Side-chain replacements in a nanobody against an Actinocorallia RNA 2',3'-cyclic phosphodiesterase

Target phosphodiesterase: MRLFAALIPPEEALDELAEALAPVRASWPGLRWLSRGLWHVTLAFYGELDEEALQRLLPGLEQAARGHALDLSLAGAGAFPRGSARSRVVWAGVEGELRALAELAEAAVAAGEAAGARQDPHRDYHAHLTVARSRVPRDLSRLTGHLSGFAGAPWTAGELHLVRSHHGTPRYESLERLPLGRPKAPRSEGPARTNAPRSE

Starting nanobody: QVQLQESGGGLVQSGGSLRLSCAASRNSPILRFMGWYRQAPGNQRELVASIFLNGVILYVDSVKGRFTISRDIAENTVYLQMNSLNPEDTAVYYCKGGVFVDGFFESYWGKGTQVTVSS

Predicted complex (target, then binder):
Amino acid sequence: MRLFAALIPPEEALDELAEALAPVRASWPGLRWLSRGLWHVTLAFYGELDEEALQRLLPGLEQAARGHALDLSLAGAGAFPRGSARSRVVWAGVEGELRALAELAEAAVAAGEAAGARQDPHRDYHAHLTVARSRVPRDLSRLTGHLSGFAGAPWTAGELHLVRSHHGTPRYESLERLPLGRPKAPRSEGPARTNAPRSE
Amino acid sequence: QVQLQESGGGLVQSGGSLRLSCAASRNSPILRFMGWYRQAPGNQRELVASIFLNGVILYVDSVKGRFTISRDIAENTVYLQMNSLNPEDTAVYYCKGGVFVDGFFESYWGKGTQVTVSS
């Protein structure tokens, strides 16, 4: 099974991205625009794993998910390779708790390594959401420039998805949905503002 | 530039114990994760254990219950306590650490320390 771990933004955040992309899609119809059902923020790619490896992976992913929920937003855009007039991937950016997001991604990678997945030991992580691909290298700087002002509302990533990638339809199948962690701070125990009634 | 220095390797009898240390160079930012990997001759480098600032700890199955990873955050140092060693644990042990810089998570490797377990 081809597997990866990802965050999937909530529908409201995806609505904002779709609205920002609509005029750009109309101006660049020759790109291979990913359908909304394929949008995700990748944490780790595991490649092809058999059933035994999957059973080893799950406890490690549960451990990785014991961090905390992440406050994120979608913002800006870029292309890969970065700084190149010959790029093939257009992505929407991610803002918010980026250090914690990168730590979650590294923990997801380590869970895969513990399960026997082959990983590139010199990989650097940069959080992004791929929205389009080009069949040929091209200068995408004007396209990404049109998206530089995009700034979505903040949202909380509350779960990690383990996703199976298929060759056909459906392309992605969520095998597991793992809740992210514990609350970031202990509950307030005194006269907490969150429990204060509104006056009538 | 982060530099990682391992210590504590050596020769030990089967059933024995060793404690590895790895310190980041002075002036390094606090590493967001640190971990241990090992490589025996003819094999690929494999994860042994990782520890993250948020408290996440991961072990490969073959060392669970025998090895314990810990860290001293103030000293930017990770430890690996290795108990009940057997000859299959013989390898070069590498320290890995990661830091978040300018939107990227960057990883660094130590030079390794040899652990040899005799029967």

The site lay across two helical stretches of the target and the loops beside them. One helix contributed G60, Q63 and A64. The other ran from L98 to A114, with the glutamates E103, E106 and E113 set among alanines. The loops supplied R82 and the segment from Q119 to H126. Numbering is sequential along each chain and follows no antibody scheme. All structures here were modeled, and every effect on binding is a prediction drawn from them rather than a measurement.

In the starting model, the nanobody's CDR1 (R32, F33) and CDR2 (F52, L58) rested on the helices, while CDR3 (F100, G103, F104, F105) spanned the start of the longer helix and the loops. The binder's framework also took part, with Y37 hydrogen-bonded to target E113 and L47 against the helix end. Each trial was compared with the incumbent, the best design up to that point.

Trial 1 made F33E in CDR1, and computed binding went down. The binder's phenylalanine had lain against target E106, whereas the variant could not be placed with confidence. A glutamate here would remove the ring and bring a negative charge next to an acidic residue, a plausible cause of the loss.

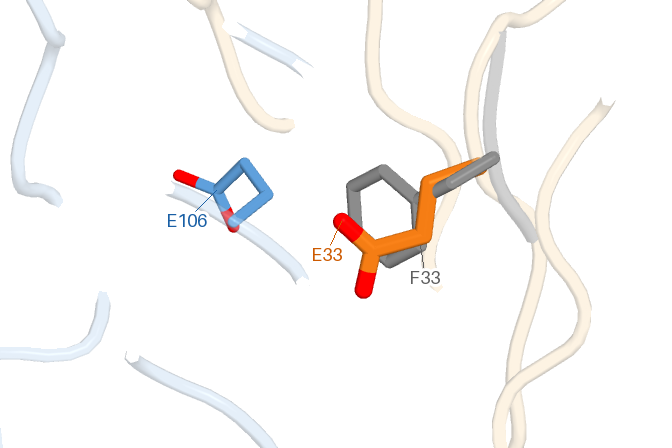
F33E beside target E106, with the variant laid onto the earlier design's pose, the old side chain in gray, the new one in orange and target residues in blue. In every panel, a dashed line is a polar contact in that particular model; the text goes by what most predictions agree on, which may be fewer bonds.

Trial 2 combined V56T+L58A+F105Y and was predicted to weaken binding. In CDR2, V56 had only grazed the target, but L58 had covered target G60, Q63, A107 and A110. In CDR3, F105 had rested on target A102 and E106 and formed a backbone hydrogen bond with Y125. No reliable pose emerged. Alanine would leave much of the leucine's patch uncovered, though the effects of the three replacements could not be separated.

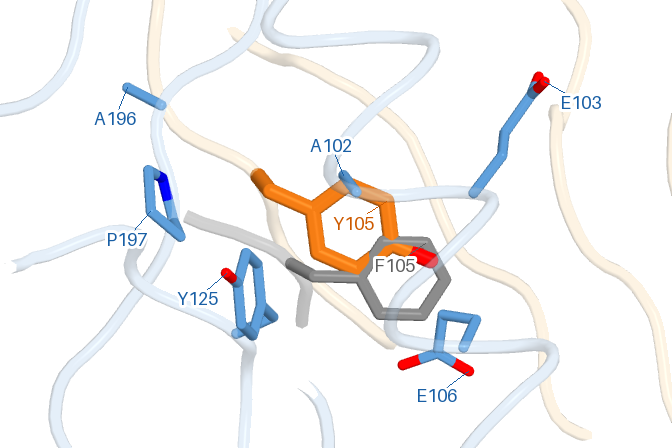
F105Y with target A102, E103, E106 and Y125 among the residues drawn.

With L58H+Y59F+F104N in trial 3, computed binding fell. The binder's L58 had occupied the small-residue patch between the helices, Y59 had brushed target A114, and F104 had leaned on target R82 and H126. The variant's position was uncertain. Histidine and asparagine put polar groups where nonpolar side chains had been, which may have mattered, but neither was tested alone.

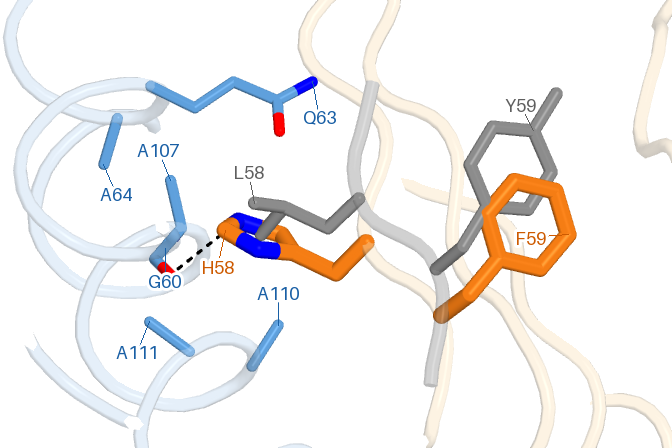
L58H+Y59F with target G60, Q63, A64, A107, A110 and A111.

Trial 4, F52Y in CDR2, was predicted to weaken binding. The binder's ring had lain across target E103, E106 and A107, and the tyrosine variant yielded no dependable pose. The added hydroxyl may have been hard to accommodate so close to the helix.

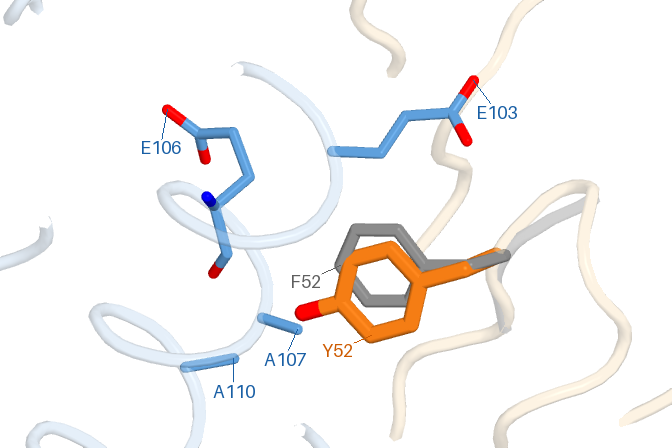
F52Y, laid onto the earlier design's pose, with target E103, E106, A107 and A110.

Trial 5 tried F52G at the same position, and computed binding went down, again without a trustworthy pose. Glycine would give up the side-chain contact with target E103, E106 and A107 and make the loop more flexible. Together with the tyrosine result, this suggested that the position needed some nonpolar bulk but had little room for more.

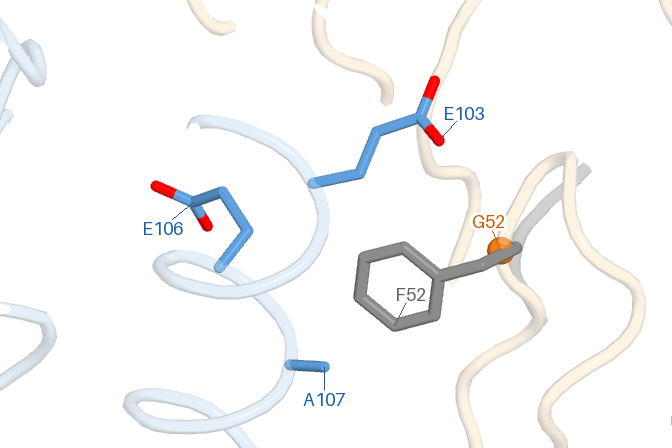
F52G, laid onto the earlier design's pose, with target E103, E106 and A107.

R32K in trial 6 lowered computed binding. The CDR1 arginine had both lain against target E103 and formed a salt bridge with it. Lysine kept the charge, yet the model could not settle on a placement, so a positive charge alone did not appear to be what this spot required.

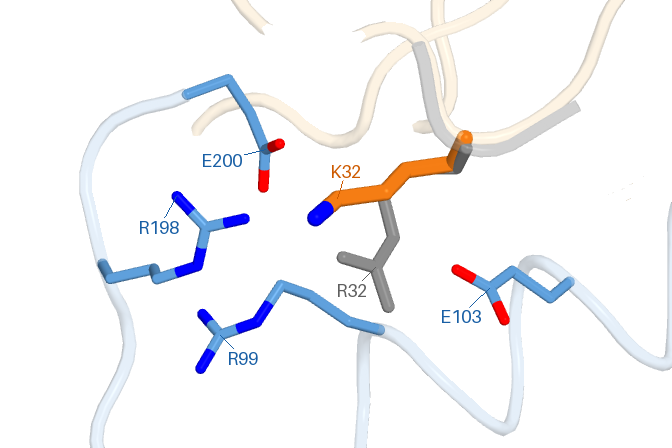
R32K with target R99 and E103 among the residues drawn.

Trial 7 introduced F104I in CDR3 and was predicted to strengthen binding. The phenylalanine had touched target R82 and H126, and the isoleucine kept the contact with H126. Elsewhere, binder Q44 came against target R118, while binder G103 lost its backbone hydrogen bond to H126. These changes did not clearly explain the gain, although they suggested that an aromatic ring was unnecessary here. F104I was carried forward.

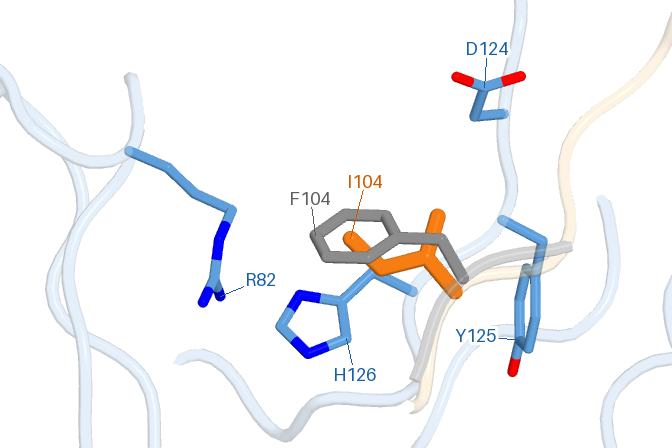
F104I with target R82, D124, Y125 and H126.

Trial 8, G103N, left computed binding about the same. The CDR3 glycine had skimmed target Y125 and H126, and the asparagine reached target L98 instead. The new contact brought no evident benefit, and the incumbent kept its glycine.

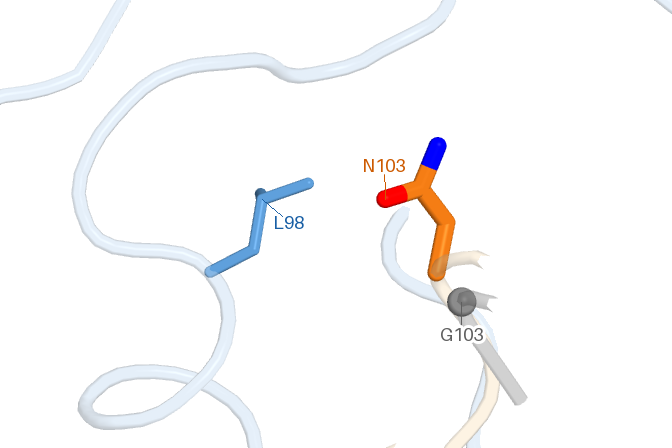
G103N with target L98.

In trial 9, L58I sent computed binding sharply up. In the incumbent's model the CDR2 leucine touched target G60, Q63, A110 and A111, whereas the isoleucine sat on A107, A110 and A111. Other contacts disappeared: binder Q44 with target R118, the binder I57 backbone with target Q63, and binder E106 with target D124. Isoleucine is as large as leucine but branches nearer the backbone, and that shape may have fitted the shallow alanine surface better. The contacts alone did not account for so large a gain. This variant became the incumbent.

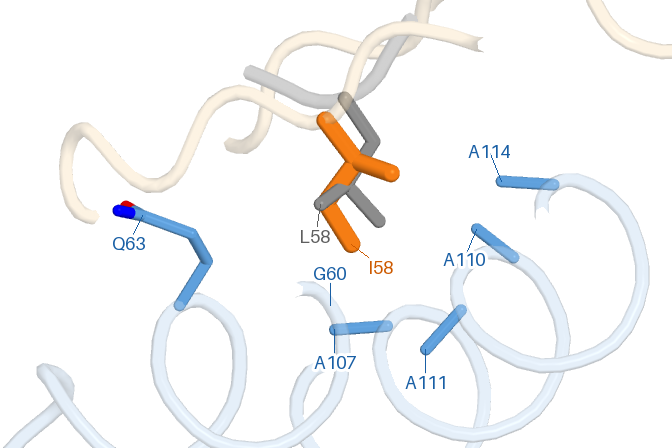
L58I with target G60, Q63, A107, A110, A111 and A114.

Trial 10 made R32I, and computed binding went up. The binder's arginine had lain along target R99 and E103, with a salt bridge to the latter. Isoleucine gave up that bridge, kept both neighbors and added target A102, while binder I104 lost a contact with target R82. The likely reading was that this spot, despite its charged residues, offered a nonpolar surface made of the alanine and the side-chain stems around it. Removing a positive charge near target R99 may also have helped. R32I was retained.

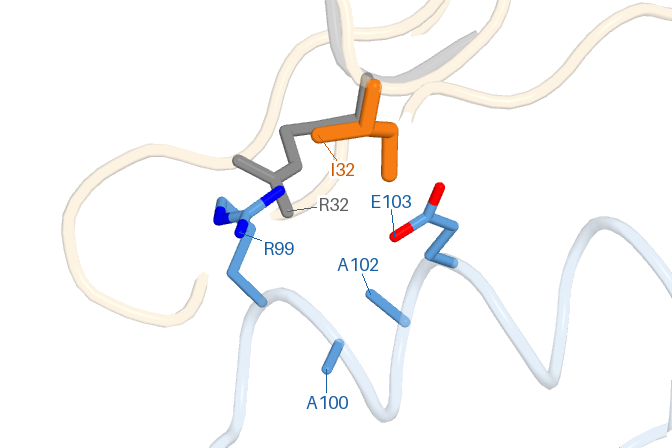
R32I with target R99, A100, A102 and E103.

Trial 11 brought together V56D+Y59W+F105R and was predicted to weaken binding greatly. The binder's V56 had rested on target Q63 and A64, but the aspartate only grazed G67 and R193. Tryptophan at 59, like the tyrosine, hardly reached target A114. R105 kept the phenylalanine's contacts with target E106 and Y125, and added A102, a salt bridge to E106 and a backbone hydrogen bond with Y125.

The pose also shifted. Binder K96 paired with target E106, I104 met target H126, and S107 made a backbone bond with target R123, but in CDR2, F52 came off target E103 and A110 and L53 lost its backbone bond to E103. The gains around CDR3 apparently did not repay the loosening of CDR2. The charge at 56 was a possible cause, though it was not isolated.

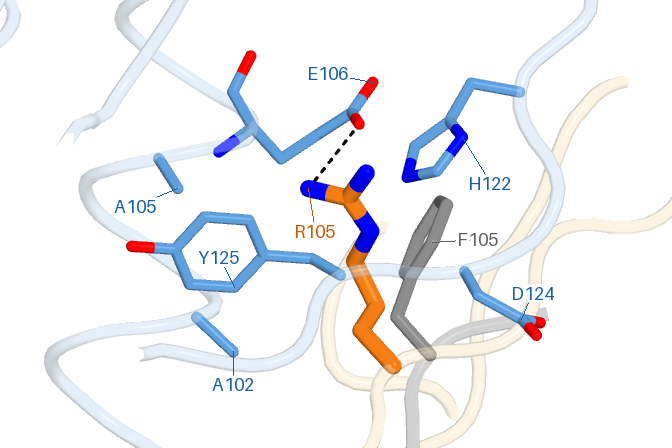
F105R with target A102, A105, E106, H122, D124 and Y125.

V101R in trial 12 made no appreciable difference to computed binding. Neither side chain at this CDR3 position held a lasting contact with the target, which fitted the neutral result. The incumbent stayed as it was.

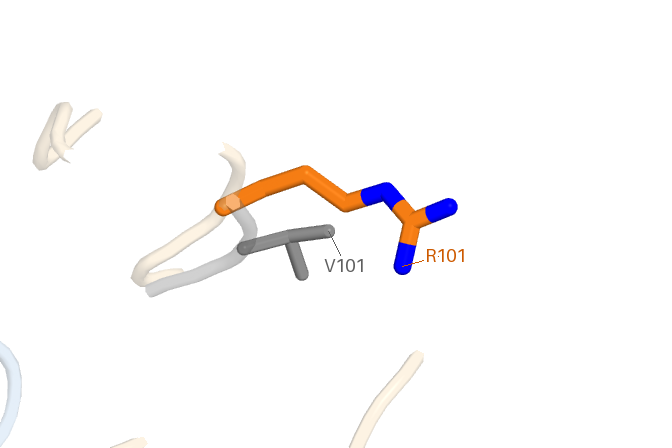
V101R, with no target residue close enough to be drawn.

Trial 13 tested I32K, and computed binding dropped steeply. The binder's isoleucine had covered target R99, A102 and E103, while lysine touched only R99 and made no salt bridge to E103. Binder K96 gained a bridge to target E106, and F52 lost target A110. Lysine had now fared worse than both arginine and isoleucine, which suggested that close contact with the helix around E103 counted for more than charge.

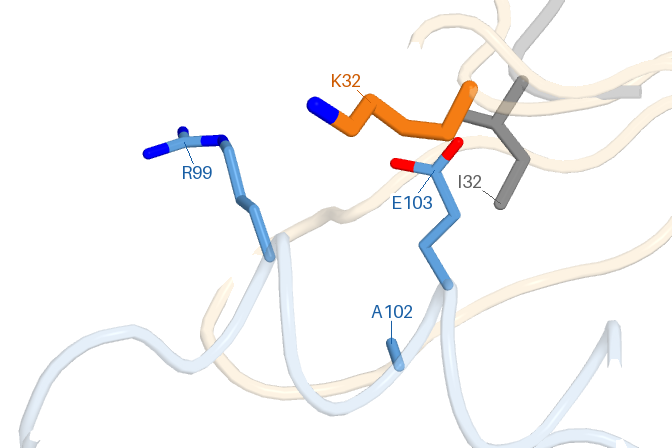
I32K with target R99, A102 and E103.

Trial 14, F52V+F105T+S107R, was predicted to strengthen binding. Valine at 52 stayed on target E103 and A107 but no longer reached E106 or A110. Threonine at 105 exchanged the ring's contacts with target E106 and Y125 for a backbone hydrogen bond with Y125. The binder's S107 had made no steady contact, whereas R107 formed salt bridges with target E106 and D120, hydrogen-bonded to the H122 backbone, and lay against R123 with a backbone bond to it.

Elsewhere, binder V56 gained target A107, I58 moved from A107 to G60, and K96 bridged to target E113, while binder L53 and N54 lost backbone bonds to target E103. The smaller side chains may have opened room around target E106 for the arginine to link helix and loop. No replacement could be credited alone, and all three were carried forward.

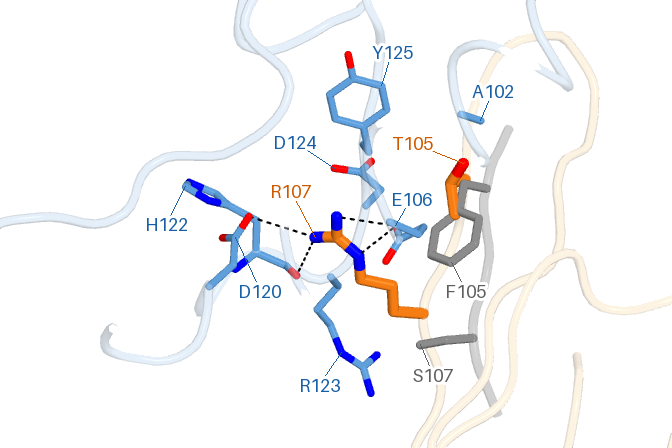
F105T+S107R with target A102, E106, D120, H122, R123, D124 and Y125.

With I32K+F33Y+G103R in trial 15, computed binding went far down. The binder's K32 lost target A102 and E103 and put its charge close to target R99. Y33 kept the ring contact with target E106 and added a hydrogen bond. Where the glycine had made only glancing contacts, R103 lay on target L98, formed a salt bridge with E95 and bonded to the V94 backbone. Binder Q44 gained target R118 and I58 regained A107, but V56 came away from target Q63, A64 and A107. Since I32K alone had caused a large predicted loss, it was the likeliest cause here, leaving the value of the other two replacements unknown.

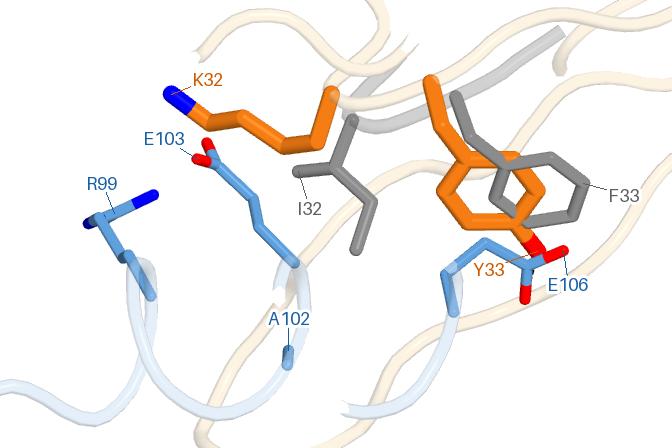
I32K+F33Y with target R99, A102, E103 and E106.

The best design overall came from trial 14 and carried R32I+F52V+L58I+F104I+F105T+S107R. Its predicted binding was far stronger than that of the start, and its interface was modeled with confidence.

Final nanobody: QVQLQESGGGLVQSGGSLRLSCAASRNSPILIFMGWYRQAPGNQRELVASIVLNGVIIYVDSVKGRFTISRDIAENTVYLQMNSLNPEDTAVYYCKGGVFVDGITERYWGKGTQVTVSS

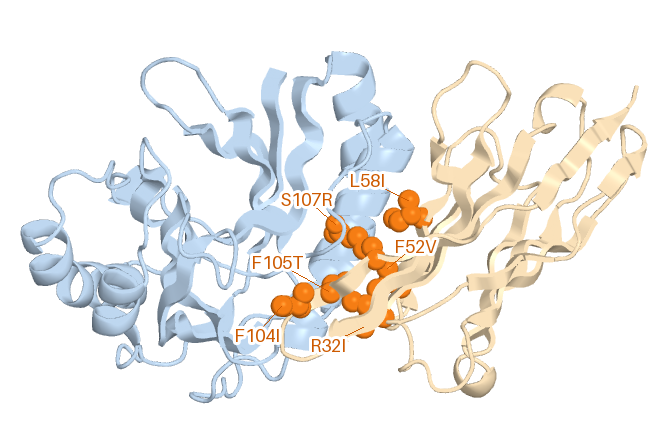
The whole final complex, with the target in pale blue, the binder in pale orange and the side chains that differ from the start as orange spheres.

On the target's helices, the predictions favor compact, branched nonpolar side chains. The clearest cases were isoleucine at binder 58, against the patch around target A110, and isoleucine at 32, across target R99, A102 and E103. Binder V52 and V56 flanked target A107 in the final model, F33 covered target E106, and F100 lay on target L98, R99 and A102. The framework held the helix end, with Y37 and K96 engaging target E113 and L47 resting beside them, although these residues and F100 were never varied.

At the target's loops, the predictions favor isoleucine at binder 104 near H126 and, as a set with V52, a threonine at 105 whose backbone pairs with target Y125 and an arginine at 107 that reaches target E106 and D120. They argue against lysine at 32, glutamate at 33, and glycine or tyrosine at 52. More tentatively, because these came only in combinations, they disfavor aspartate at 56 and alanine or histidine at 58. V101R and G103N offered no predicted gain, and added salt bridges did not rescue variants that lost their close fit against the helices.